Nanobody mutations against an Enterobacterales ABM domain-containing protein

Target sequence, possibly a single domain of the protein: MSDKPILIIASMIAKPGKGDELYEVLQRCVPPSRLEQGNVHYDLYRSVENSDSFLFHETWKNAAAVDLHEAQPHFLTLLKEAGPLLAEAPLINKI

Starting nanobody (VHH): EVQLVESGGGLVQPGGSLRLSCAASGSTSNAFLMAWYRQAPGKGRELVAGIFRGDIIFYADSVKGRFTISRDNAKNTLYLQMNSLRPEDTAVYYCAFLIRSDDDGNYYQYWGQGTLVTVSS

Predicted structure:
């Protein structure tokens, strides 16, 4: 069975004026995600030239780990709270 | 096929500067991330700086204000200007391009061989 790691790069852009609020929502997802057994790393970045723009850079041990992550309460809470703050749908690349 | 070749690493004293270069060959027009990573001994590989979708720039907190990522599209070259270097910046620095292939629509990671930066008095 393949045990290939999955790299996820997810970009999010807040509505104008909602950048700080989105940042706090996204930050709350970081510690519990790093505690998941299948997580290799889980990092949040905020753009220097556009403070409303954010990027998650994450590696998971395999696709099953990603599936488990996307079922976690902290992930579902992130979706619920971030959704109203986003200017557009997130752009997600899974590699 | 994309090939990446890093250069510019070396030994430098604390407070010094280095400029890393990453020459890319092949088509990079669909790169959605062009980035510098580093790996210190005994540690995982860390994203240091990246250009997402050609125009959105991100830095690790540990290097903000000291490092500047840039690209010369005409030369197909990615740069990392590293100023005010500290011993904790010692690592192998890797260039990475993450690209969606036009031919098959799949996503590919291309990595250079790495260039060593040592910051020591």
């Amino acid at each position: 069975m393949s045990d290939k790691p999955i790299l996820i790069i997810a970009s999010m852009i807040a509505k104008p004026g909602k950048g700080d609020e989105l940042y706090e929502v996204l930050q709350r997802c970081v510690p519990p995600s790093r505690l998941e057994q299948g997580n290799v790393h889980y990092d949040l970045y905020r753009s220097v030239e556009n403070s409303d723009s954010f990027l998650f850079h994450e590696t998971w041990k395999n696709a099953a780990a990603v599936d488990l992550h996307e079922a976690q309460p902290h992930f579902l809470t992130l979706l619920k709270e971030a959704g109203p703050l986003l200017a557009e749908a997130p752009l997600i690349n899974k590699i | 096929e994309v090939q990446l070749v890093e250069s510019g690493g070396g030994l430098v004293q604390p407070g010094g500067s280095l400029r890393l270069s990453c020459a890319a060959s092949g088509s990079t027009s669909n790169a959605f991330l062009m980035a510098w990573y580093r790996q210190a001994p005994g540690k995982g590989r860390e994203l240091v700086a990246g250009i997402f979708r050609g125009d959105i720039i991100f830095y690790a907190d540990s290097v903000k204000g000291r490092f500047t990522i840039s690209r010369d599209n005409a030369k197909n070259t990615l740069y990392l200007q590293m100023n005010s270097l500290r011993p904790e910046d010692t690592a192998v620095y890797y260039c990475a391009f993450l690209i969606r292939s036009d031919d098959d629509g799949n996503y590919y990671q291309y990595w250079g061989q790495g260039t060593l930066v040592t910051v020591s008095s």

The site on this ABM domain-containing protein comprised strand residues Leu7, Ile9, Ser11, Tyr45, Arg46, Ser53, Phe54, Leu55, His57, Leu91, Asn93 and Ile95, plus the loop from Ser47 to Asn50. Numbering is sequential along each chain, not by an antibody scheme. All structures and outcomes here were predicted by computation, and none was measured. Each trial mutated the nanobody's parent sequence, meaning the best design up to that point.

Trial 1 combined S29A, S101D and Q109D, and scored far below the starting sequence. Binder Ser29 and Ser101 had made no consistent contact, while Gln109 in CDR3 had rested on target Ile95. A carboxylate may be unwelcome beside that nonpolar residue, but the variant could not be placed reliably and no mutation was isolated.

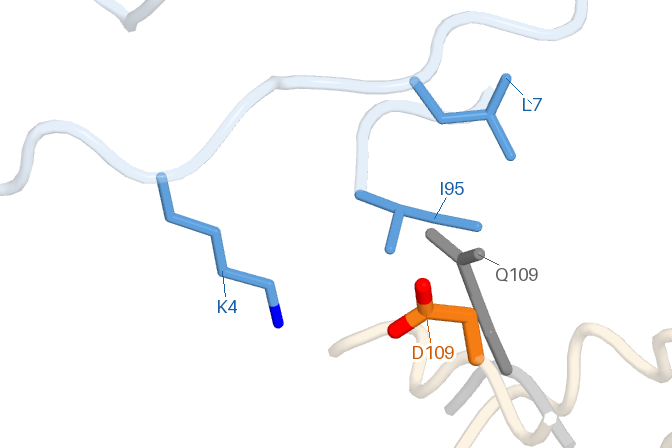
Q109D near target Lys4, Leu7 and Ile95, with the old side chain gray, the new one orange and target residues blue. Throughout, dashed lines are the polar contacts of just the one model drawn; a bond that most other predictions lack is treated as absent in the text.

Trial 2 made Y107S in CDR3, and predicted affinity rose. The binder's tyrosine had hydrogen-bonded to target Asn93 and packed against Asn93 and Ile95; serine kept only the Ile95 contact. Lost contacts do not explain a gain, though the ring may have been awkward to accommodate. This became the parent sequence.

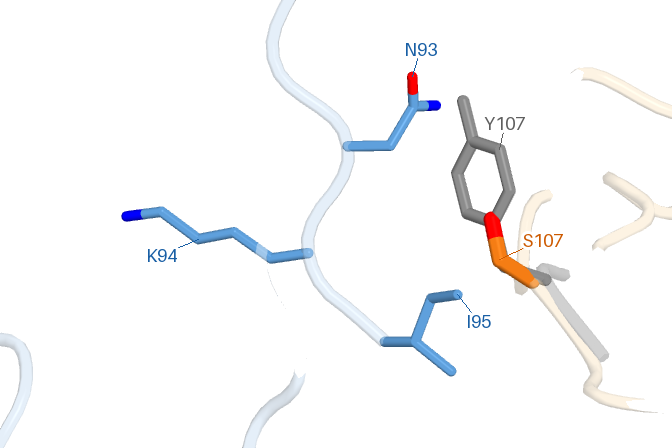
Y107S beside target Asn93, Lys94 and Ile95.

In trial 3, F32S, R53Y and Y59W sent computed binding sharply down. In the parent, CDR1 Phe32 lay against target Asn93 and Ile95, while CDR2 Arg53 and Tyr59 met target Leu91 and Val48, respectively. No dependable complex emerged. Removing the phenyl ring or adding aromatic bulk in CDR2 could each have contributed.

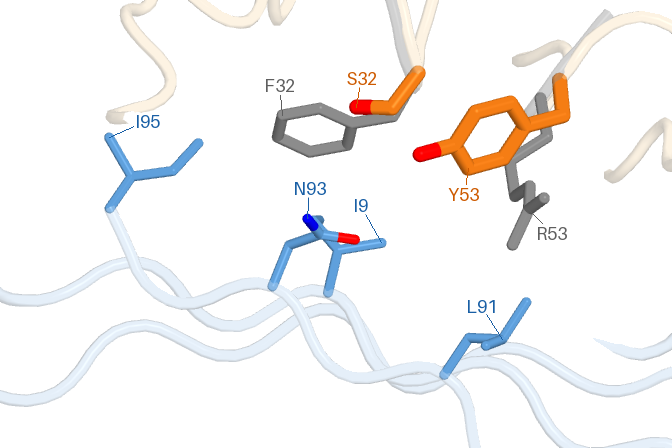
F32S and R53Y laid onto the parent's pose, with target Ile9, Leu91, Anchor-free Asn93 and Ile95.

Trial 4 tested F32Y alone, and predicted affinity fell steeply. Where the binder's phenylalanine had packed against target Asn93 and Ile95, one added hydroxyl left the binding mode uncertain. The extra length or polarity probably fitted this patch poorly.

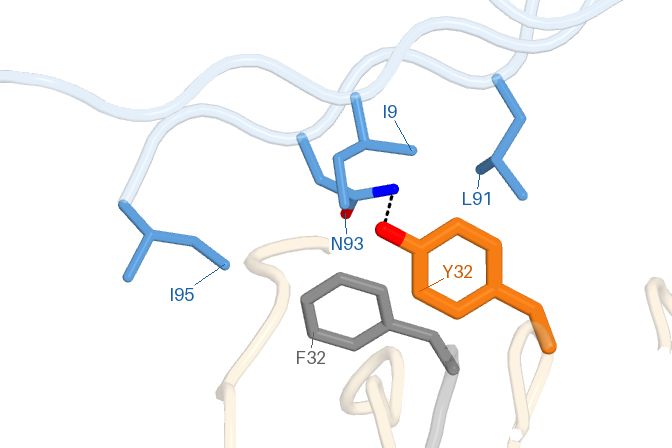
F32Y among target Ile9, Leu91, Asn93 and Ile95.

Trial 5 joined F32Y with F52W and S107G, and scored far below the parent sequence. Phe52 in CDR2 had covered target Ile9, Ser11, Leu55 and Leu91, a mostly hydrophobic surface suited to a phenyl ring, and binder Ser107 had touched target Ile95. The variant had no trustworthy placement. Since F32Y was damaging alone, the other mutations could not be judged.

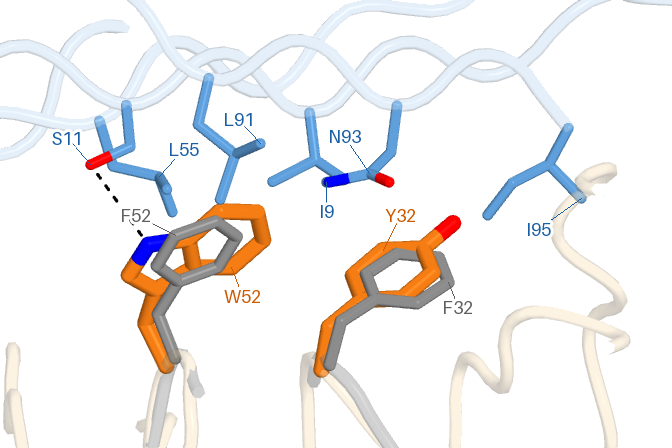
F52W and F32Y with target Ile9, Ser11, Leu55, Leu91, Asn93 and Ile95.

With L98I in trial 6, computed binding went down. Leu98 in CDR3 had reached target Ile9 and Ile95, whereas isoleucine met only Ile95. The two side chains are similarly hydrophobic, so branching nearer the backbone likely gave a poorer fit across the strands.

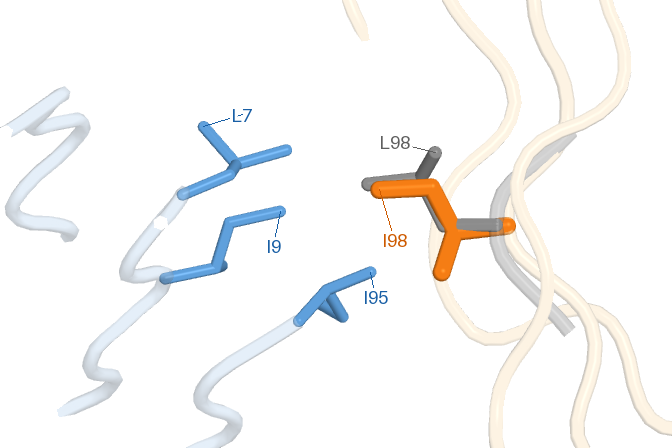
L98I near target Leu7, Ile9 and Ile95.

Trial 7 introduced F32R, F58G and Y59L, and predicted affinity fell a long way. Phe58 in CDR2 had nestled among target Tyr45, Arg46, Ser47, Ser53, Phe54 and Leu55. Glycine removed that ring, and arginine put a charge at a position facing target Ile95. Either could have caused the loss, but the modelled complex was too uncertain to tell.

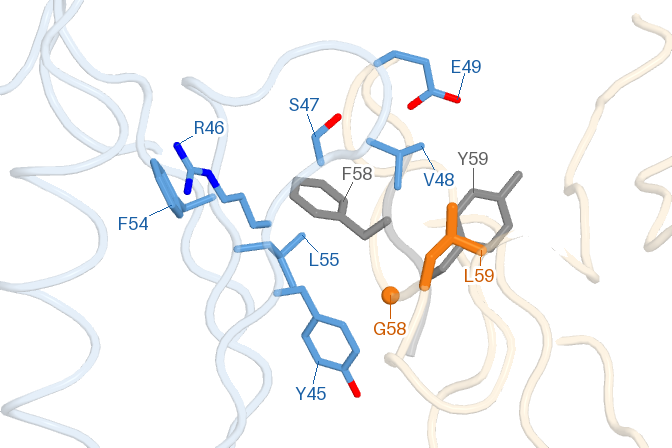
F58G and Y59L laid onto the parent's pose, with target Tyr45 through Glu49, Phe54 and Leu55.

Trial 8, F52W with F58W, scored far below the parent sequence. The binder's two phenylalanines had packed around target Leu55, and with tryptophans no convincing arrangement was found. Aromatic character was evidently not enough; at least one site may lack room for an indole.

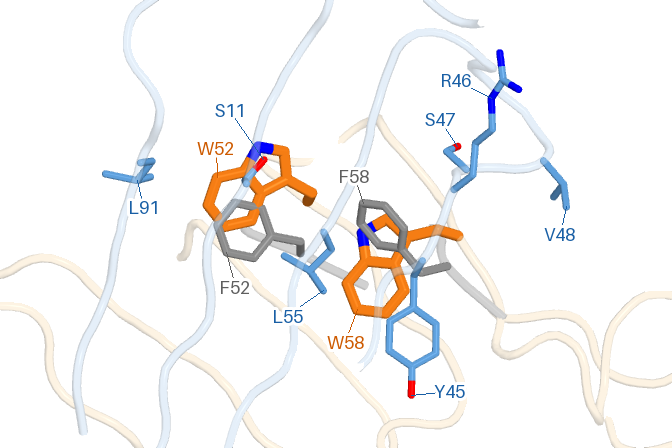
F58W and F52W with target Ser11, Tyr45 through Val48, Leu55 and Leu91.

Trial 9 made I56V in CDR2, and computed binding went up. Both side chains only grazed target Ser47 and Ser53, so the contacts did not account for the benefit of removing a methylene. Val56 was carried forward in the parent sequence.

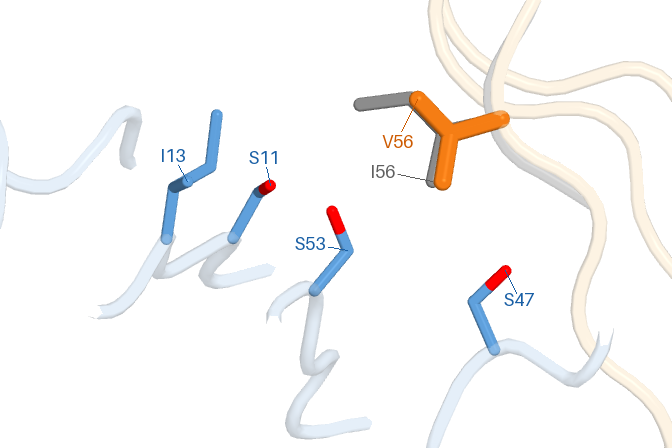
I56V near target Ser11, Ile13, Ser47 and Ser53.

After Q109L in trial 10, predicted affinity fell. Leucine packed against target Ile95 as glutamine had, but other contacts shifted. Binder Phe32 traded target Ile9 and Ile95 for Leu91, and binder Phe52 also left Ile9. Those losses apparently outweighed a new salt bridge from binder Arg53 to target Glu88 and a backbone hydrogen bond between binder Ile57 and target Val48.

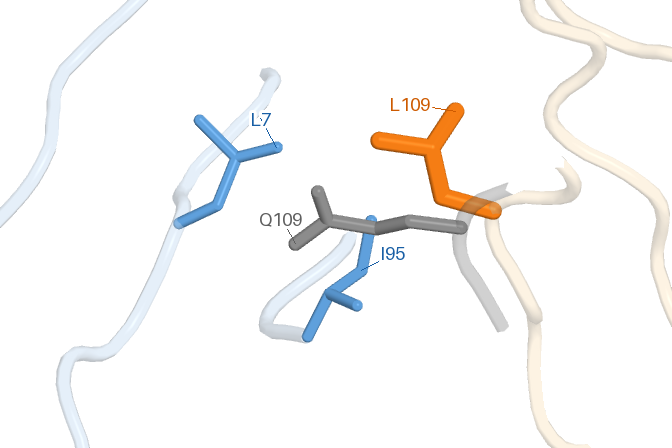
Q109L beside target Leu7 and Ile95.

Trial 11 tested F32M, which scored far below the parent sequence. The binder's ring had spanned target Ile9, Asn93 and Ile95, and the methionine variant could not be positioned with confidence. In this background, a flexible chain seemed unable to replace that flat packing surface.

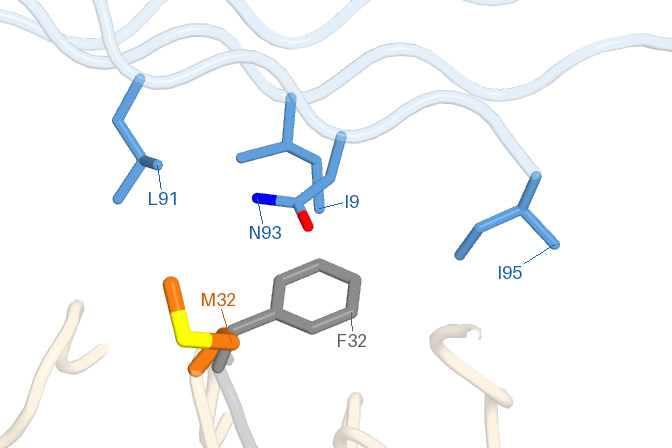
F32M among target Ile9, Leu91, Asn93 and Ile95.

Trial 12 paired R53I with Y59L, and predicted affinity rose. Binder Ile53 only brushed target Leu91, against which arginine had packed. Binder Leu59 settled onto target Val48, where tyrosine had only skimmed Tyr45 and Val48. A better aliphatic match to the loop is plausible, although neither mutation was tested alone. Both entered the parent sequence.

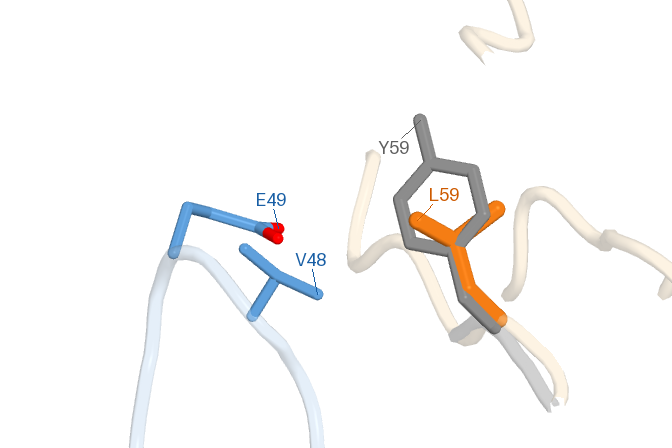
Y59L beside target Val48 and Glu49.

In trial 13, F58W and L59W drove computed binding far down. No reliable arrangement replaced the packing of binder Phe58 around target Tyr45 and Leu55, or of binder Leu59 on target Val48. Crowding was a reasonable guess, as each tryptophan had also appeared in an earlier low-scoring combination.

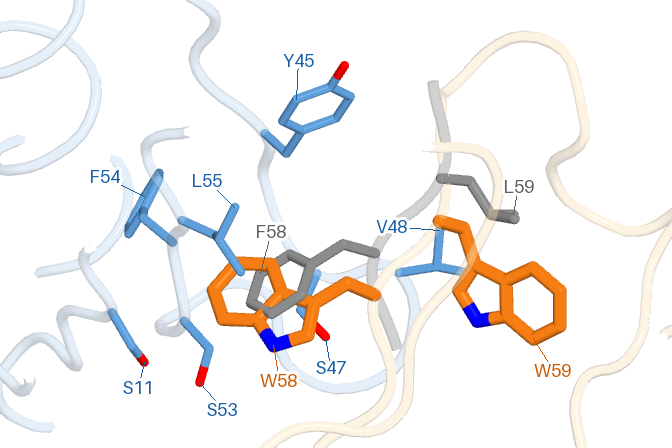
F58W and L59W with target Ser11, Tyr45, Ser47, Val48 and Ser53 through Leu55.

Trial 14 combined F32M, G54A and Q109L, and scored above the parent sequence. Binder Met32 lay on target Leu91 and Asn93, giving up the ring's contacts with Ile9 and Ile95. Binder Leu109 only grazed target Leu7, where glutamine had packed against Leu7 and Ile95, and CDR2 position 54 made no lasting contact before or after. Elsewhere, binder Val56 gained target Asn50, binder Leu98 exchanged target Ile9 for Asn93, and binder Phe52 and Ser107 lost target Ile9 and Ile95, respectively.

F32M and Q109L had each lowered predicted affinity in an earlier parent. Their pairing, the presumably stiffer Ala54 backbone or the intervening R53I and Y59L may have allowed a different seating. All three mutations were carried forward.

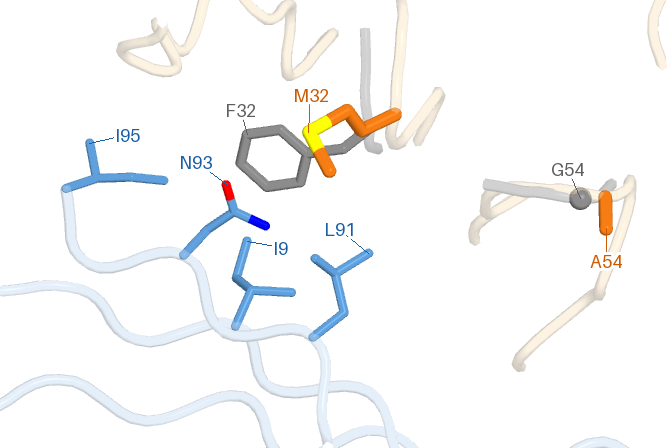
F32M and G54A with target Ile9, Leu91, Asn93 and Ile95.

Trial 15 made L33Y in CDR1, and predicted affinity fell sharply. Tyrosine packed against target Ile9, which leucine had scarcely reached, and binder Ile53 and Leu59 closed onto target Leu91 and Val48. However, binder Met32, Phe52 and Val56 lost target Asn93, Leu55 and Asn50, respectively. The larger ring may have made its contact by displacing its neighbours.

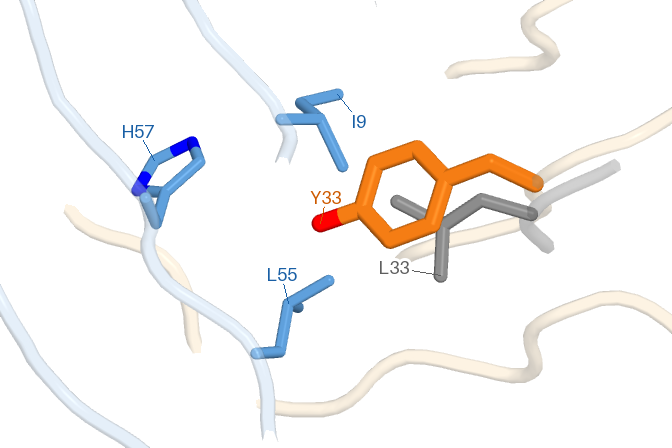
L33Y near target Ile9, Leu55 and His57.

With S107A in trial 16, computed binding was essentially unchanged. In this parent, binder Ser107 hydrogen-bonded to and packed against target Asn93; alanine only brushed Asn93 and Ile95. The bond seemed to add little, perhaps because water competes for it. The parent sequence kept serine.

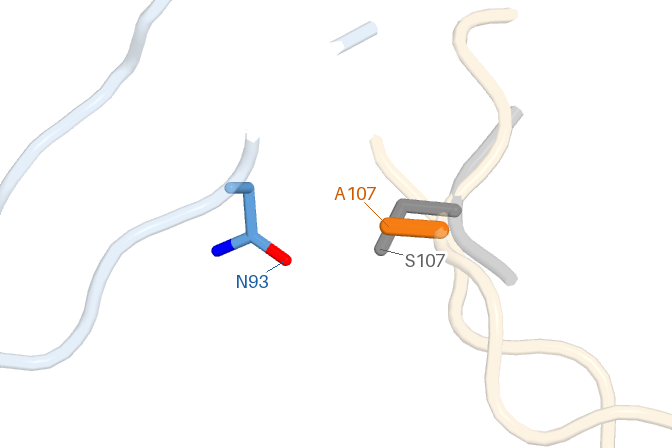
S107A beside target Asn93.

Trial 17, I53K with I57T in CDR2, scored below the parent sequence. Lysine packed more fully against target Leu91. Threonine kept the hydrogen bonds involving backbone atoms with target Ser47 and Glu49, added one with Val48, and replaced packing on Glu49 with a further hydrogen bond. Binder Leu59 gained target Val48, but binder Met32, Val56 and Lys64 lost their respective contacts with target Asn93, Asn50 and the Arg46 backbone. The new polar bonds may not have repaid those losses and the cost of shedding water.

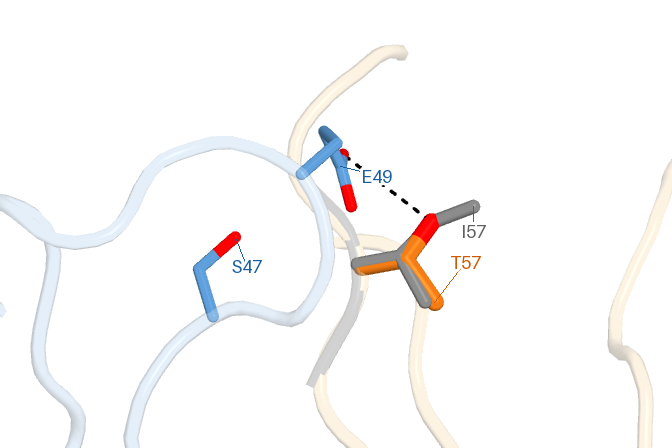
I57T beside target Ser47 and Glu49.

Trial 18 introduced L59Q, R100H and S107M, and computed binding went down steeply. Binder Gln59 packed against target Val48, whereas leucine in this parent had only skimmed target Tyr45. In CDR3, His100 lost arginine's faint contact with target Leu91, and Met107 gave up serine's hydrogen bond and close packing with target Asn93. Binder Val56 and Leu98 also lost target Asn50 and Asn93. Since alanine had been tolerated at 107, the missing hydroxyl alone was an unlikely cause.

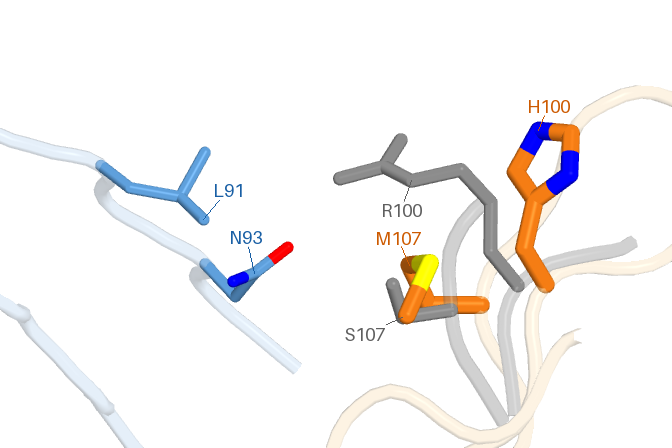
S107M and R100H with target Leu91 and Asn93.

In trial 19, L33V and F58H produced a large fall in predicted affinity. Binder Leu33 had hardly met target Ile9, while binder Phe58 had packed broadly around target Tyr45, Phe54 and Leu55. The smaller, more polar histidine was the likelier culprit, but it was not isolated and the variant's position was unresolved.

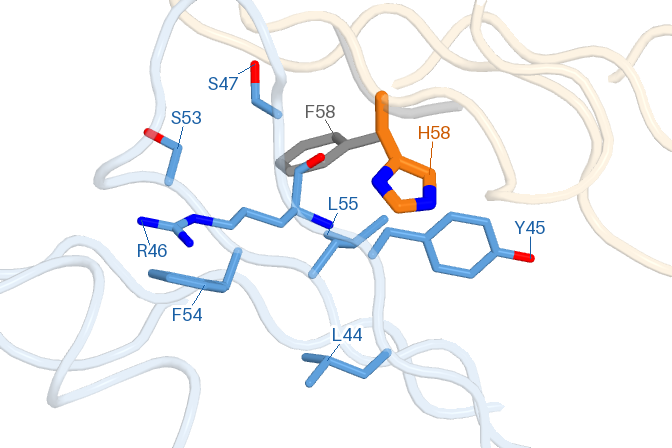
F58H laid onto the parent's pose, with target Leu44 through Ser47 and Ser53 through Leu55.

The best design came from trial 14 and carried F32M, R53I, G54A, I56V, Y59L, Y107S and Q109L. It scored far above the start, with a confidently predicted interface.

Final nanobody: EVQLVESGGGLVQPGGSLRLSCAASGSTSNAMLMAWYRQAPGKGRELVAGIFIADVIFLADSVKGRFTISRDNAKNTLYLQMNSLRPEDTAVYYCAFLIRSDDDGNSYLYWGQGTLVTVSS

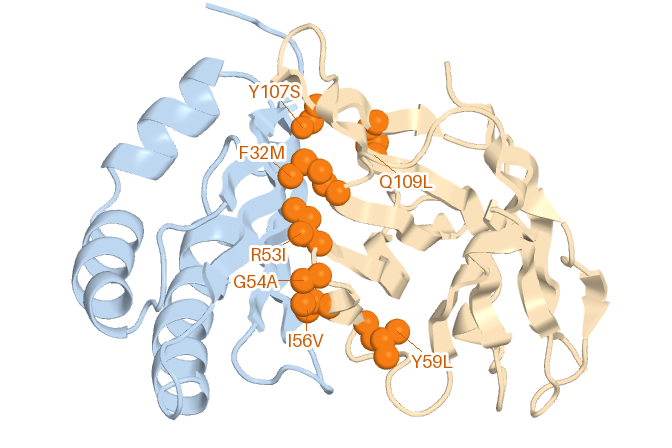
The whole final complex, with the target pale blue, the binder pale orange and side chains that differ from the start as orange spheres.

The predictions favored a binder built around two CDR2 phenylalanines: Phe52 on target Ser11, Leu55 and Leu91, and Phe58 against target Tyr45 to Ser47 and Ser53 to Leu55. Every variant replacing either scored far lower, though always alongside other mutations. The framework, never varied, added hydrogen bonds from Tyr37, Leu47 and Lys64 to target His57, Tyr45 and Arg46, respectively. Along the target's loop, the favored binder residues were aliphatic: Val56, Ile57 and Leu59.

Toward target Leu91, Asn93 and Ile95, the predictions favored leucine over isoleucine at binder position 98, a small serine or alanine at 107, and a nonpolar residue at 32, with methionine succeeding only amid accompanying changes. They argued against tyrosine at 32 or 33 and, less cleanly, tryptophan at 52, 58 or 59. They also disfavored gaining a hydrogen bond, salt bridge or local contact at the expense of packing elsewhere.